Engineer: The target is an archaeal PTS EIIB type-2 domain-containing protein: MTYSYILGRELKVLTVCGVGQGSSLIMKMFVDDVFKELGIPAKVEPTEILTAKAGGADIIVCSIIHEPELKGSAKIIVGLKSLVDKKEMREKITKALLDAGWIEKK

The starting nanobody, numbered sequentially along its chain, is: EVQLVESGGGLVQPGRSLTLSCAASGSISSIDVFGWYRQAPGKQRELVAAIEDESTGYADSVKGRFTISRDNAKNSIYLQMNSLRPEDTALYYCARVPSSDADKTYWGQGTQVTVSS

Co-folded model of the target and the binder:
Amino acid sequence: MTYSYILGRELKVLTVCGVGQGSSLIMKMFVDDVFKELGIPAKVEPTEILTAKAGGADIIVCSIIHEPELKGSAKIIVGLKSLVDKKEMREKITKALLDAGWIEKK
Amino acid sequence: EVQLVESGGGLVQPGRSLTLSCAASGSISSIDVFGWYRQAPGKQRELVAAIEDESTGYADSVKGRFTISRDNAKNSIYLQMNSLRPEDTALYYCARVPSSDADKTYWGQGTQVTVSS
Repeated sequence: MTYSYILGRELKVLTVCGVGQGSSLIMKMFVDDVFKELGIPAKVEPTEILTAKAGGADIIVCSIIHEPELKGSAKIIVGLKSLVDKKEMREKITKALLDAGWIEKK
Repeated sequence: EVQLVESGGGLVQPGRSLTLSCAASGSISSIDVFGWYRQAPGKQRELVAAIEDESTGYADSVKGRFTISRDNAKNSIYLQMNSLRPEDTALYYCARVPSSDADKTYWGQGTQVTVSS
């Protein structure tokens, strides 16, 4: 089954892993791939926790240990157990988008 | 601590190929994430390619030209670089992100790739 993206605009997505490390760039790469596979336009940018808390993003994707601290910093917060598990990413992101009403089943 | 040593850099003409190697001093885990990064003078370090087990990802600027691979028996990660361009000129780093701690990254010292006619 596939989904229709309802908003039509480019989503602002932040990726957050600990301190400005190579891991945030890896997370960005795989998250970017997931949005491309879903057919949803998104600008995916790595950032630090404090910058992400300042707000302005549609979605924050982070290491699951940071999820409680980032609560409320974006409309959608997705905590991941793995940096690179695209199955986990796809499942959690899809569920979050469905729950927010930003996508719907065709 | 696992040490990473890059090799295979050099001076090549545009359109040619190079293979970079990253040798780990200890056993590499199939669930650890490895990345090749590059940094050109005056620019920020950028991620070029990453691999975990069989899953790979690439920067848009290198898709279709570069291939990351791993050989766990040799404790090595490779970057095959085809159709090299002057803008690929950079210091290339191998990095390891342990599955147990995504906030840690272990870096090699880098190997220089220069693409020039």

Analyst: All structures and binding outcomes here come from computational prediction, not measurement.

Engineer: What do A50D and G57D do together in the binder's CDR2?

Analyst: The pair is computed to be strongly unfavorable. Ala50 originally rests against the target's Ile26 and Phe30, while Gly57 grazes its Met29 and Phe30. The variant has no reliable pose. Carboxylates probably suit this hydrophobic helix face poorly, though the two effects cannot be separated here.

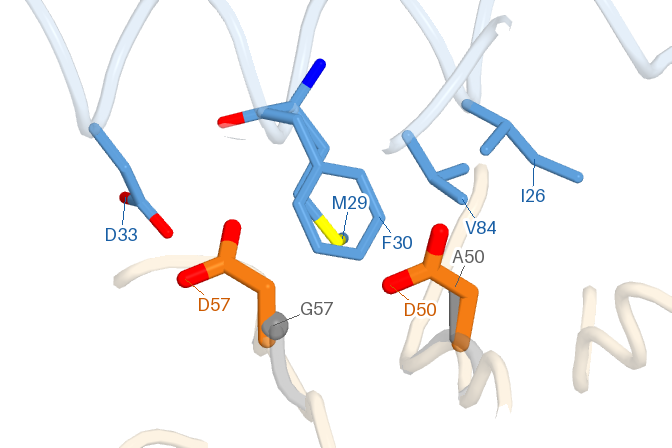
A50D and G57D overlaid on the earlier pose, with old side chains gray, new ones orange, and target residues including Ile26, Met29 and Phe30 blue. Only one of the repeated predictions is pictured each time, with dashes for its possible hydrogen bonds; the discussion ignores those that don't recur across predictions.

Engineer: What about T56N with G57K?

Analyst: This variant is computed to be unfavorable. Lys57 reaches the target's Met29 and forms a salt bridge with its Asp33, but binder positions 50 and 56 lose their contacts with target Phe30. Added contacts elsewhere apparently do not compensate.

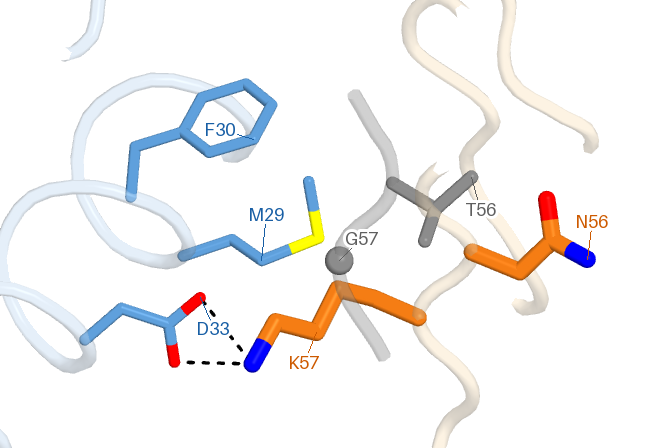
T56N and G57K beside target Met29, Phe30 and Asp33.

Engineer: And E52R, also in CDR2?

Analyst: It is computed to be unfavorable. Glu52 lies against target Val84, whereas the arginine variant cannot be placed with confidence. Either the extra length or the reversed charge could be responsible.

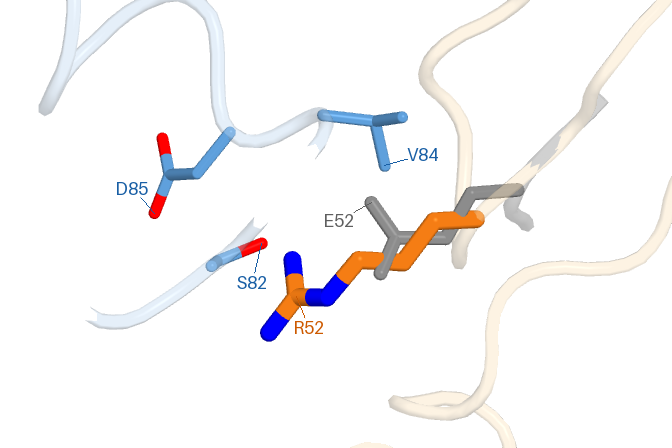
E52R near target Ser82, Val84 and Asp85.

Engineer: How does G57K fare alone?

Analyst: Alone, it is computed to be unfavorable. Glycine's light touch on target Met29 and Phe30 gives way to an uncertain pose, so lysine's earlier salt bridge deserves little weight.

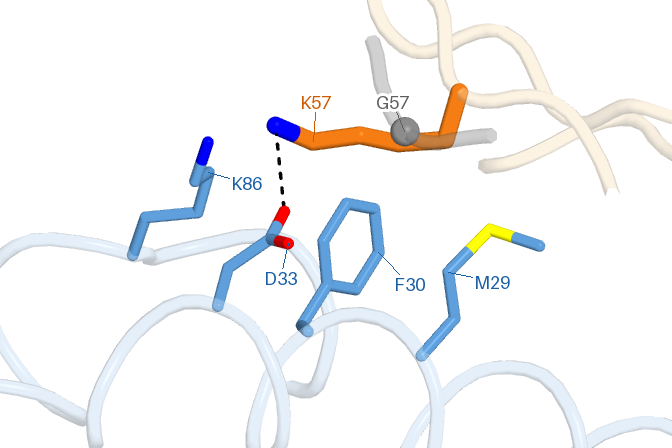
G57K with target Met29, Phe30, Asp33 and Lys86.

Engineer: What does S55N do in that loop?

Analyst: This change is computed to be favorable and gives the best design so far. Ser55 has no consistent partner, but the longer asparagine reaches target Val84, plausibly extending the interface. Elsewhere, binder Asp103 gains a hydrogen bond to target His66, while binder Ala102 loses its packing against target Leu83.

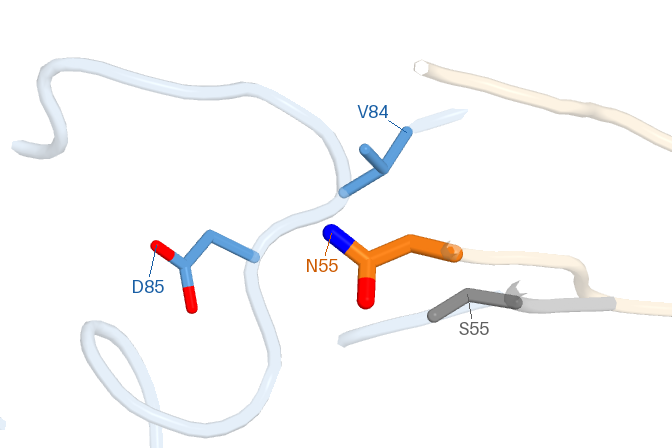
S55N beside target Val84 and Asp85.

Engineer: With Asn55 in place, what about E52Q?

Analyst: The computed effect is neutral, so Glu52 stays. Both residues hydrogen-bond to target Ser82 and lie against target Val84, suggesting that shape matters more here than negative charge.

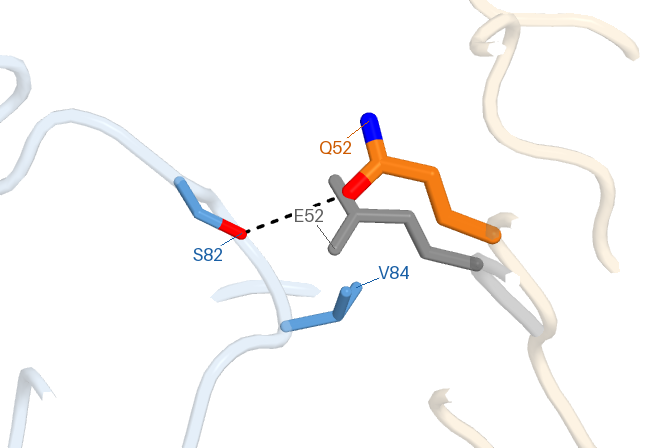
E52Q with target Ser82 and Val84.

Engineer: And A102K, in CDR3?

Analyst: It is computed to make little difference and is not kept. Lysine adds packing against target Leu83, without evident benefit. The hydrogen bond to target Ser23 persists, since it uses the binder's backbone.

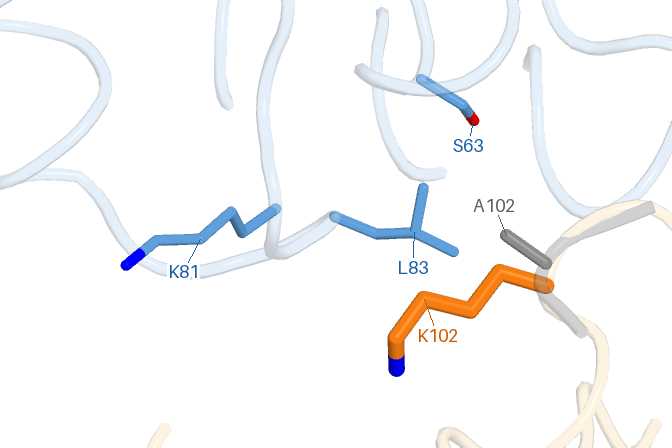
A102K near target Ser63, Lys81 and Leu83.

Engineer: What happens with T56Y in CDR2?

Analyst: The prediction is essentially unchanged, and Thr56 remains. Like threonine, tyrosine only brushes target Phe30, so the new ring finds no substantial aromatic packing.

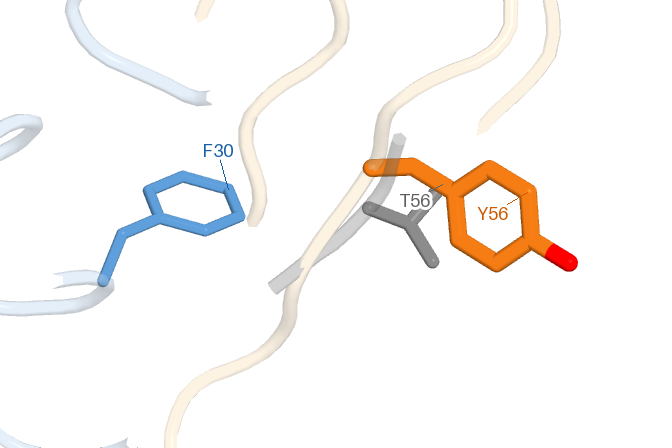
T56Y beside target Phe30.

Engineer: And nearby Y58F?

Analyst: That is computed to be neutral, so Tyr58 stays. Either ring just grazes target Met29, and the hydroxyl appears to contribute little.

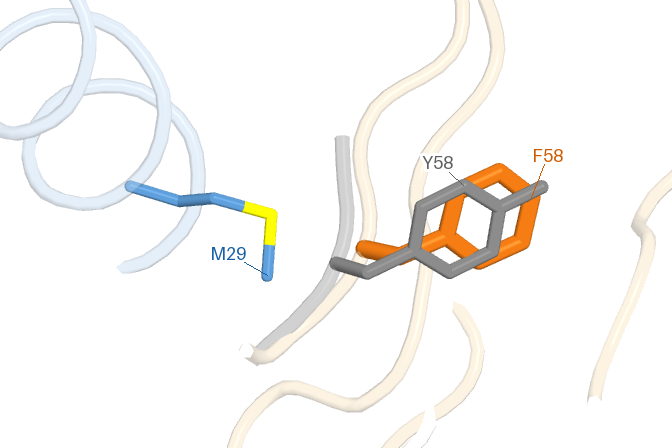
Y58F beside target Met29.

Engineer: How does G57M compare?

Analyst: Methionine is computed to be unfavorable. It packs against target Met29 and Phe30, which glycine hardly reaches, while binder Ala50 loses contact with that phenylalanine. Even a chemically compatible side chain may disturb how CDR2 sits on the helix.

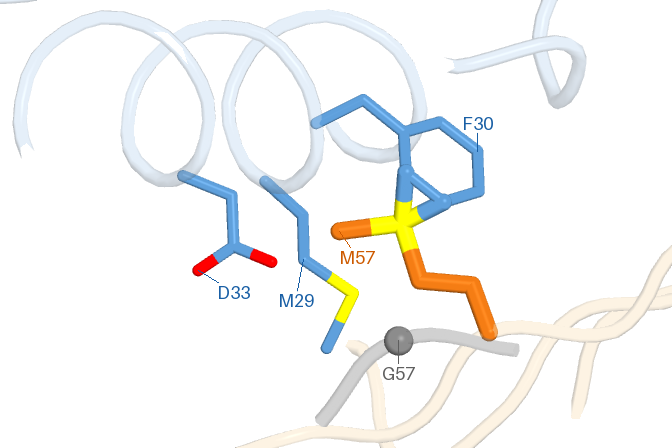
G57M with target Met29, Phe30 and Asp33.

Engineer: What about V33L in CDR1?

Analyst: The swap is computed to be unfavorable. Both side chains contact target Ile26 and Val84, so the contacts do not explain it. The shorter valine may simply fit better.

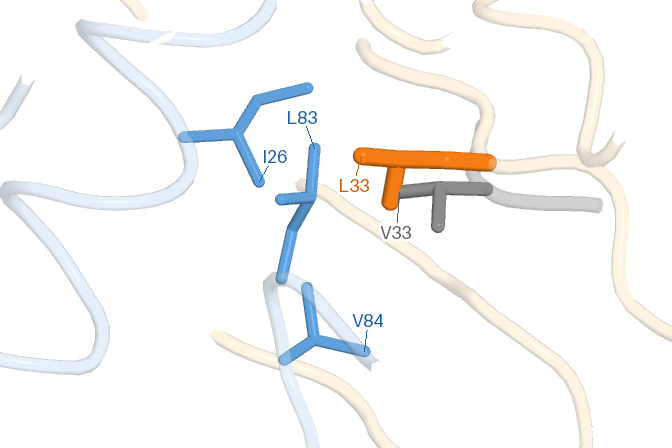
V33L near target Ile26, Leu83 and Val84.

Engineer: And G57D by itself?

Analyst: It is computed to be strongly unfavorable, with no dependable pose. Where glycine skims target Met29 and Phe30, aspartate would bring charge beside hydrophobic groups and near target Asp33. Desolvation and repulsion may compound the crowding.

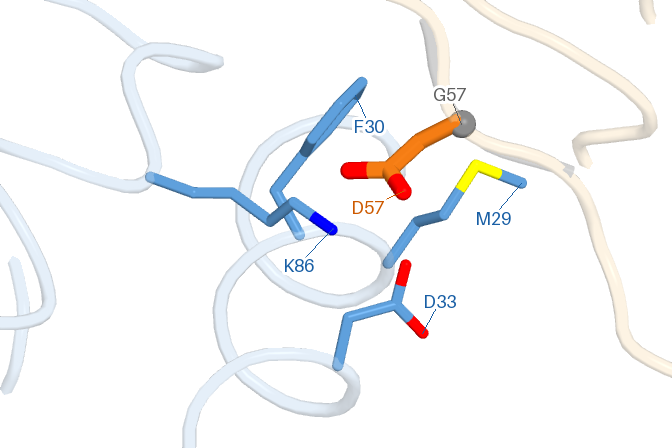
G57D overlaid on the earlier pose, with target Met29, Phe30, Asp33 and Lys86.

Engineer: What does A50L do in CDR2?

Analyst: Leucine here is computed to be unfavorable. It keeps alanine's partners, target Ile26 and Phe30, but contacts shift elsewhere. Despite some gains in CDR3, binder Asn55 leaves target Val84, binder Val97 leaves target Ser23, and binder Lys63 loses its salt bridge to target Asp33. The added bulk may displace the binder.

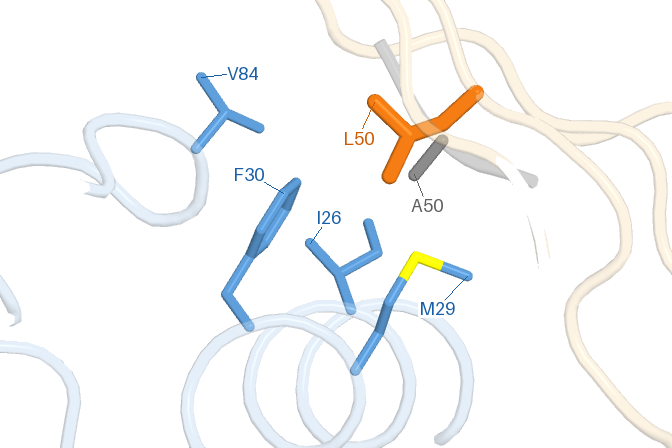
A50L among target Ile26, Met29, Phe30 and Val84.

Engineer: Suppose N55S is combined with T105L in CDR3?

Analyst: Together they are computed to be unfavorable. Ser55 nearly loses touch with target Val84. Leu105 packs against target Gly22, which threonine only skims, while the binder's framework Trp107 loses that contact. Undoing the helpful Asn55 probably contributes, but leucine's share is unclear.

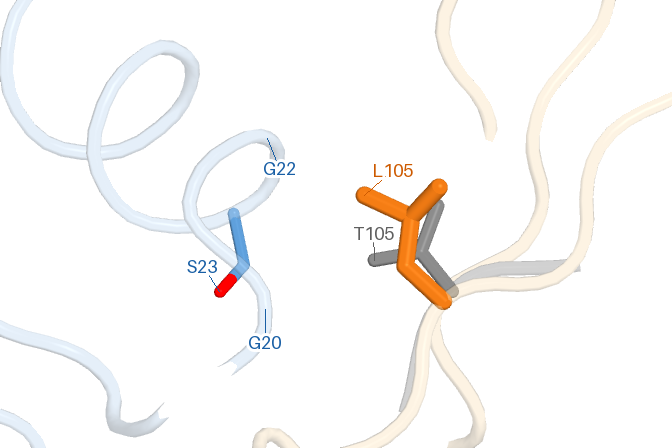
T105L beside target Gly20, Gly22 and Ser23.

Engineer: How about T56I?

Analyst: Isoleucine is computed to be favorable and joins Asn55 in the best design so far. It keeps threonine's branched shape while being more hydrophobic. Both make only glancing contact with target Phe30, however, leaving the gain unexplained.

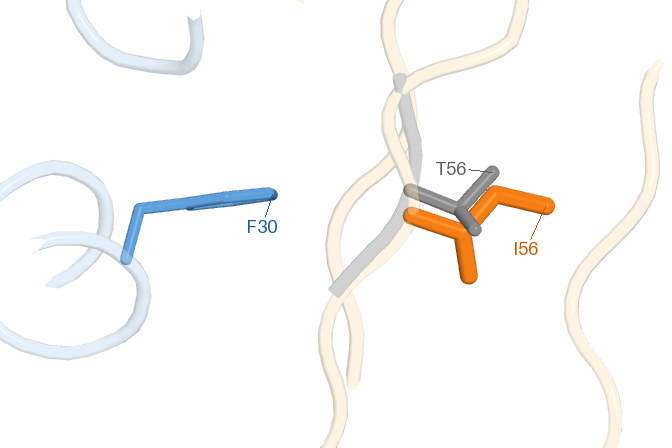
T56I beside target Phe30.

Engineer: And G57Y next to it?

Analyst: This variant is computed to be strongly unfavorable and has no trustworthy pose. There is probably too little room for a ring where glycine approaches target Met29 and Phe30.

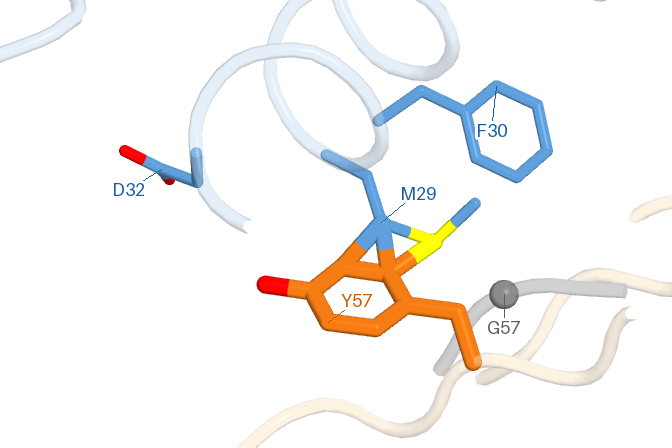
G57Y with target Met29, Phe30 and Asp32.

Engineer: What comes of pairing E52Q with A102L?

Analyst: The combination is computed to be favorable, and both changes carry forward. Gln52 retains contact with target Val84, and Leu102 keeps the backbone bond to target Ser23 and the packing against target Leu83 that alanine now shows. Binder Thr105 gains a hydrogen bond to the target's Ser23 backbone, while binder Val33 and Ala50 lose target Val84 and Phe30, respectively. E52Q's earlier neutrality hints at better hydrophobic packing by leucine, but no variant isolates it.

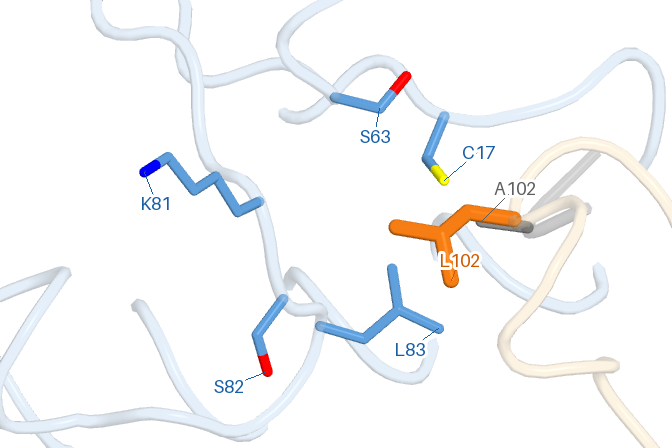
A102L near target Cys17, Ser63, Lys81 and Leu83.

Engineer: What about G57N with L102D?

Analyst: These are computed to be unfavorable together. Asn57 gains packing with target Met29 and Phe30 and a hydrogen bond to target Asp33. Asp102, however, loses the target's Ser23 and Leu83 and merely brushes its Ile65, and binder Thr105 loses its hold too. Charge may suit this nonpolar spot poorly, though either change could be responsible.

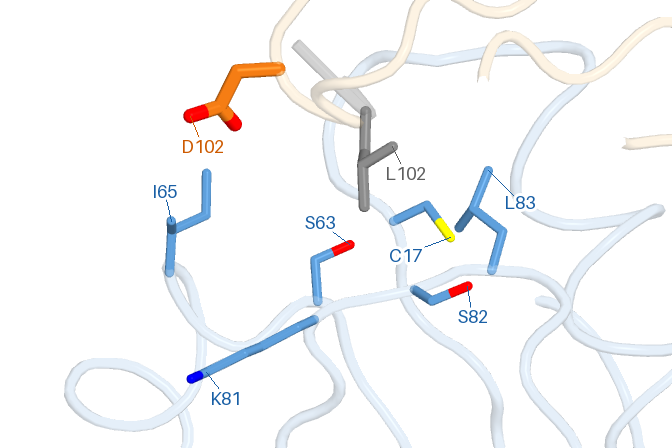
L102D near target Cys17, Ile65 and Leu83.

Engineer: And D103S in CDR3?

Analyst: Serine is computed to be unfavorable. Asp103 nestles against target Gly18 and His66, hydrogen-bonding to the glycine's backbone and to the histidine. Ser103 makes only a backbone-to-backbone bond with target Gly20, suggesting that the carboxylate's reach and acceptor oxygens matter.

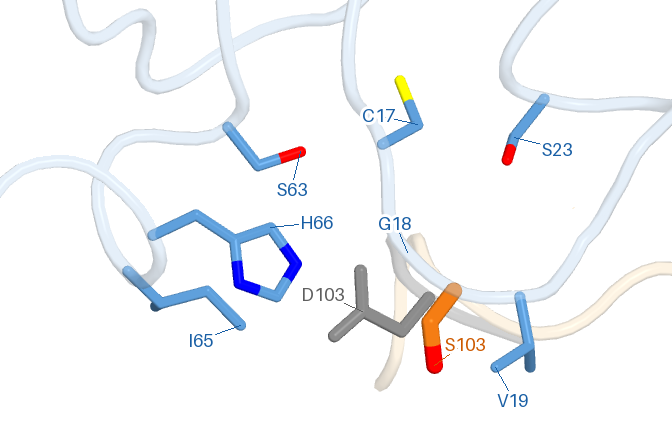
D103S with target Gly18, Val19, Ser23 and His66.

Engineer: Which design is best overall?

Analyst: The one carrying E52Q, S55N, T56I and A102L, computed to be far more favorable than the start, with a confidently modelled interface: EVQLVESGGGLVQPGRSLTLSCAASGSISSIDVFGWYRQAPGKQRELVAAIQDENIGYADSVKGRFTISRDNAKNSIYLQMNSLRPEDTALYYCARVPSSDLDKTYWGQGTQVTVSS

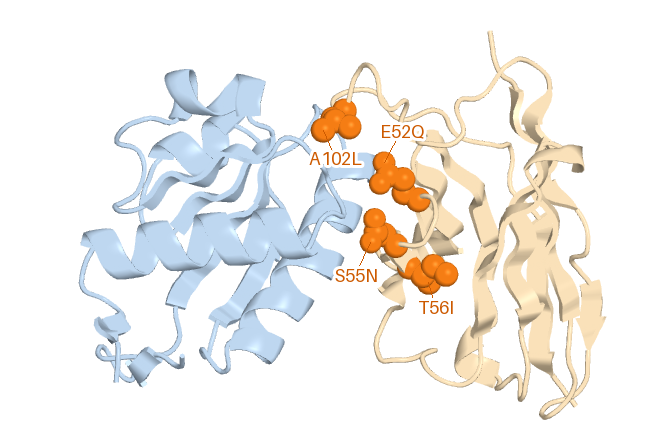
The final complex, with the target pale blue, the binder pale orange and side chains differing from the start as orange spheres.

Engineer: What does this target want from a binder?

Analyst: The predictions favor hydrophobic cover for the target helix around Leu25, Ile26 and Met29, supplied by the binder's compact Val33 and Ala50 and its framework Tyr37 and Leu47. Binder Tyr37, Thr105 and Trp107 meet target Gly22, and binder Asp60 pairs with target Lys36, although no variant probes the framework.

At the target's loops, they favor binder Asn55 and either glutamine or glutamate at 52 against target Val84, nonpolar Val97 and Leu102 against target Leu83, and binder Asp103 bonding to target Gly18 and His66. Isoleucine is preferred at binder position 56.

In the binder, they argue against leucine at 33 or 50, arginine at 52 and serine at 103. Above all, they favor keeping Gly57: every variant replacing it fares worse, even when the new side chain adds contacts.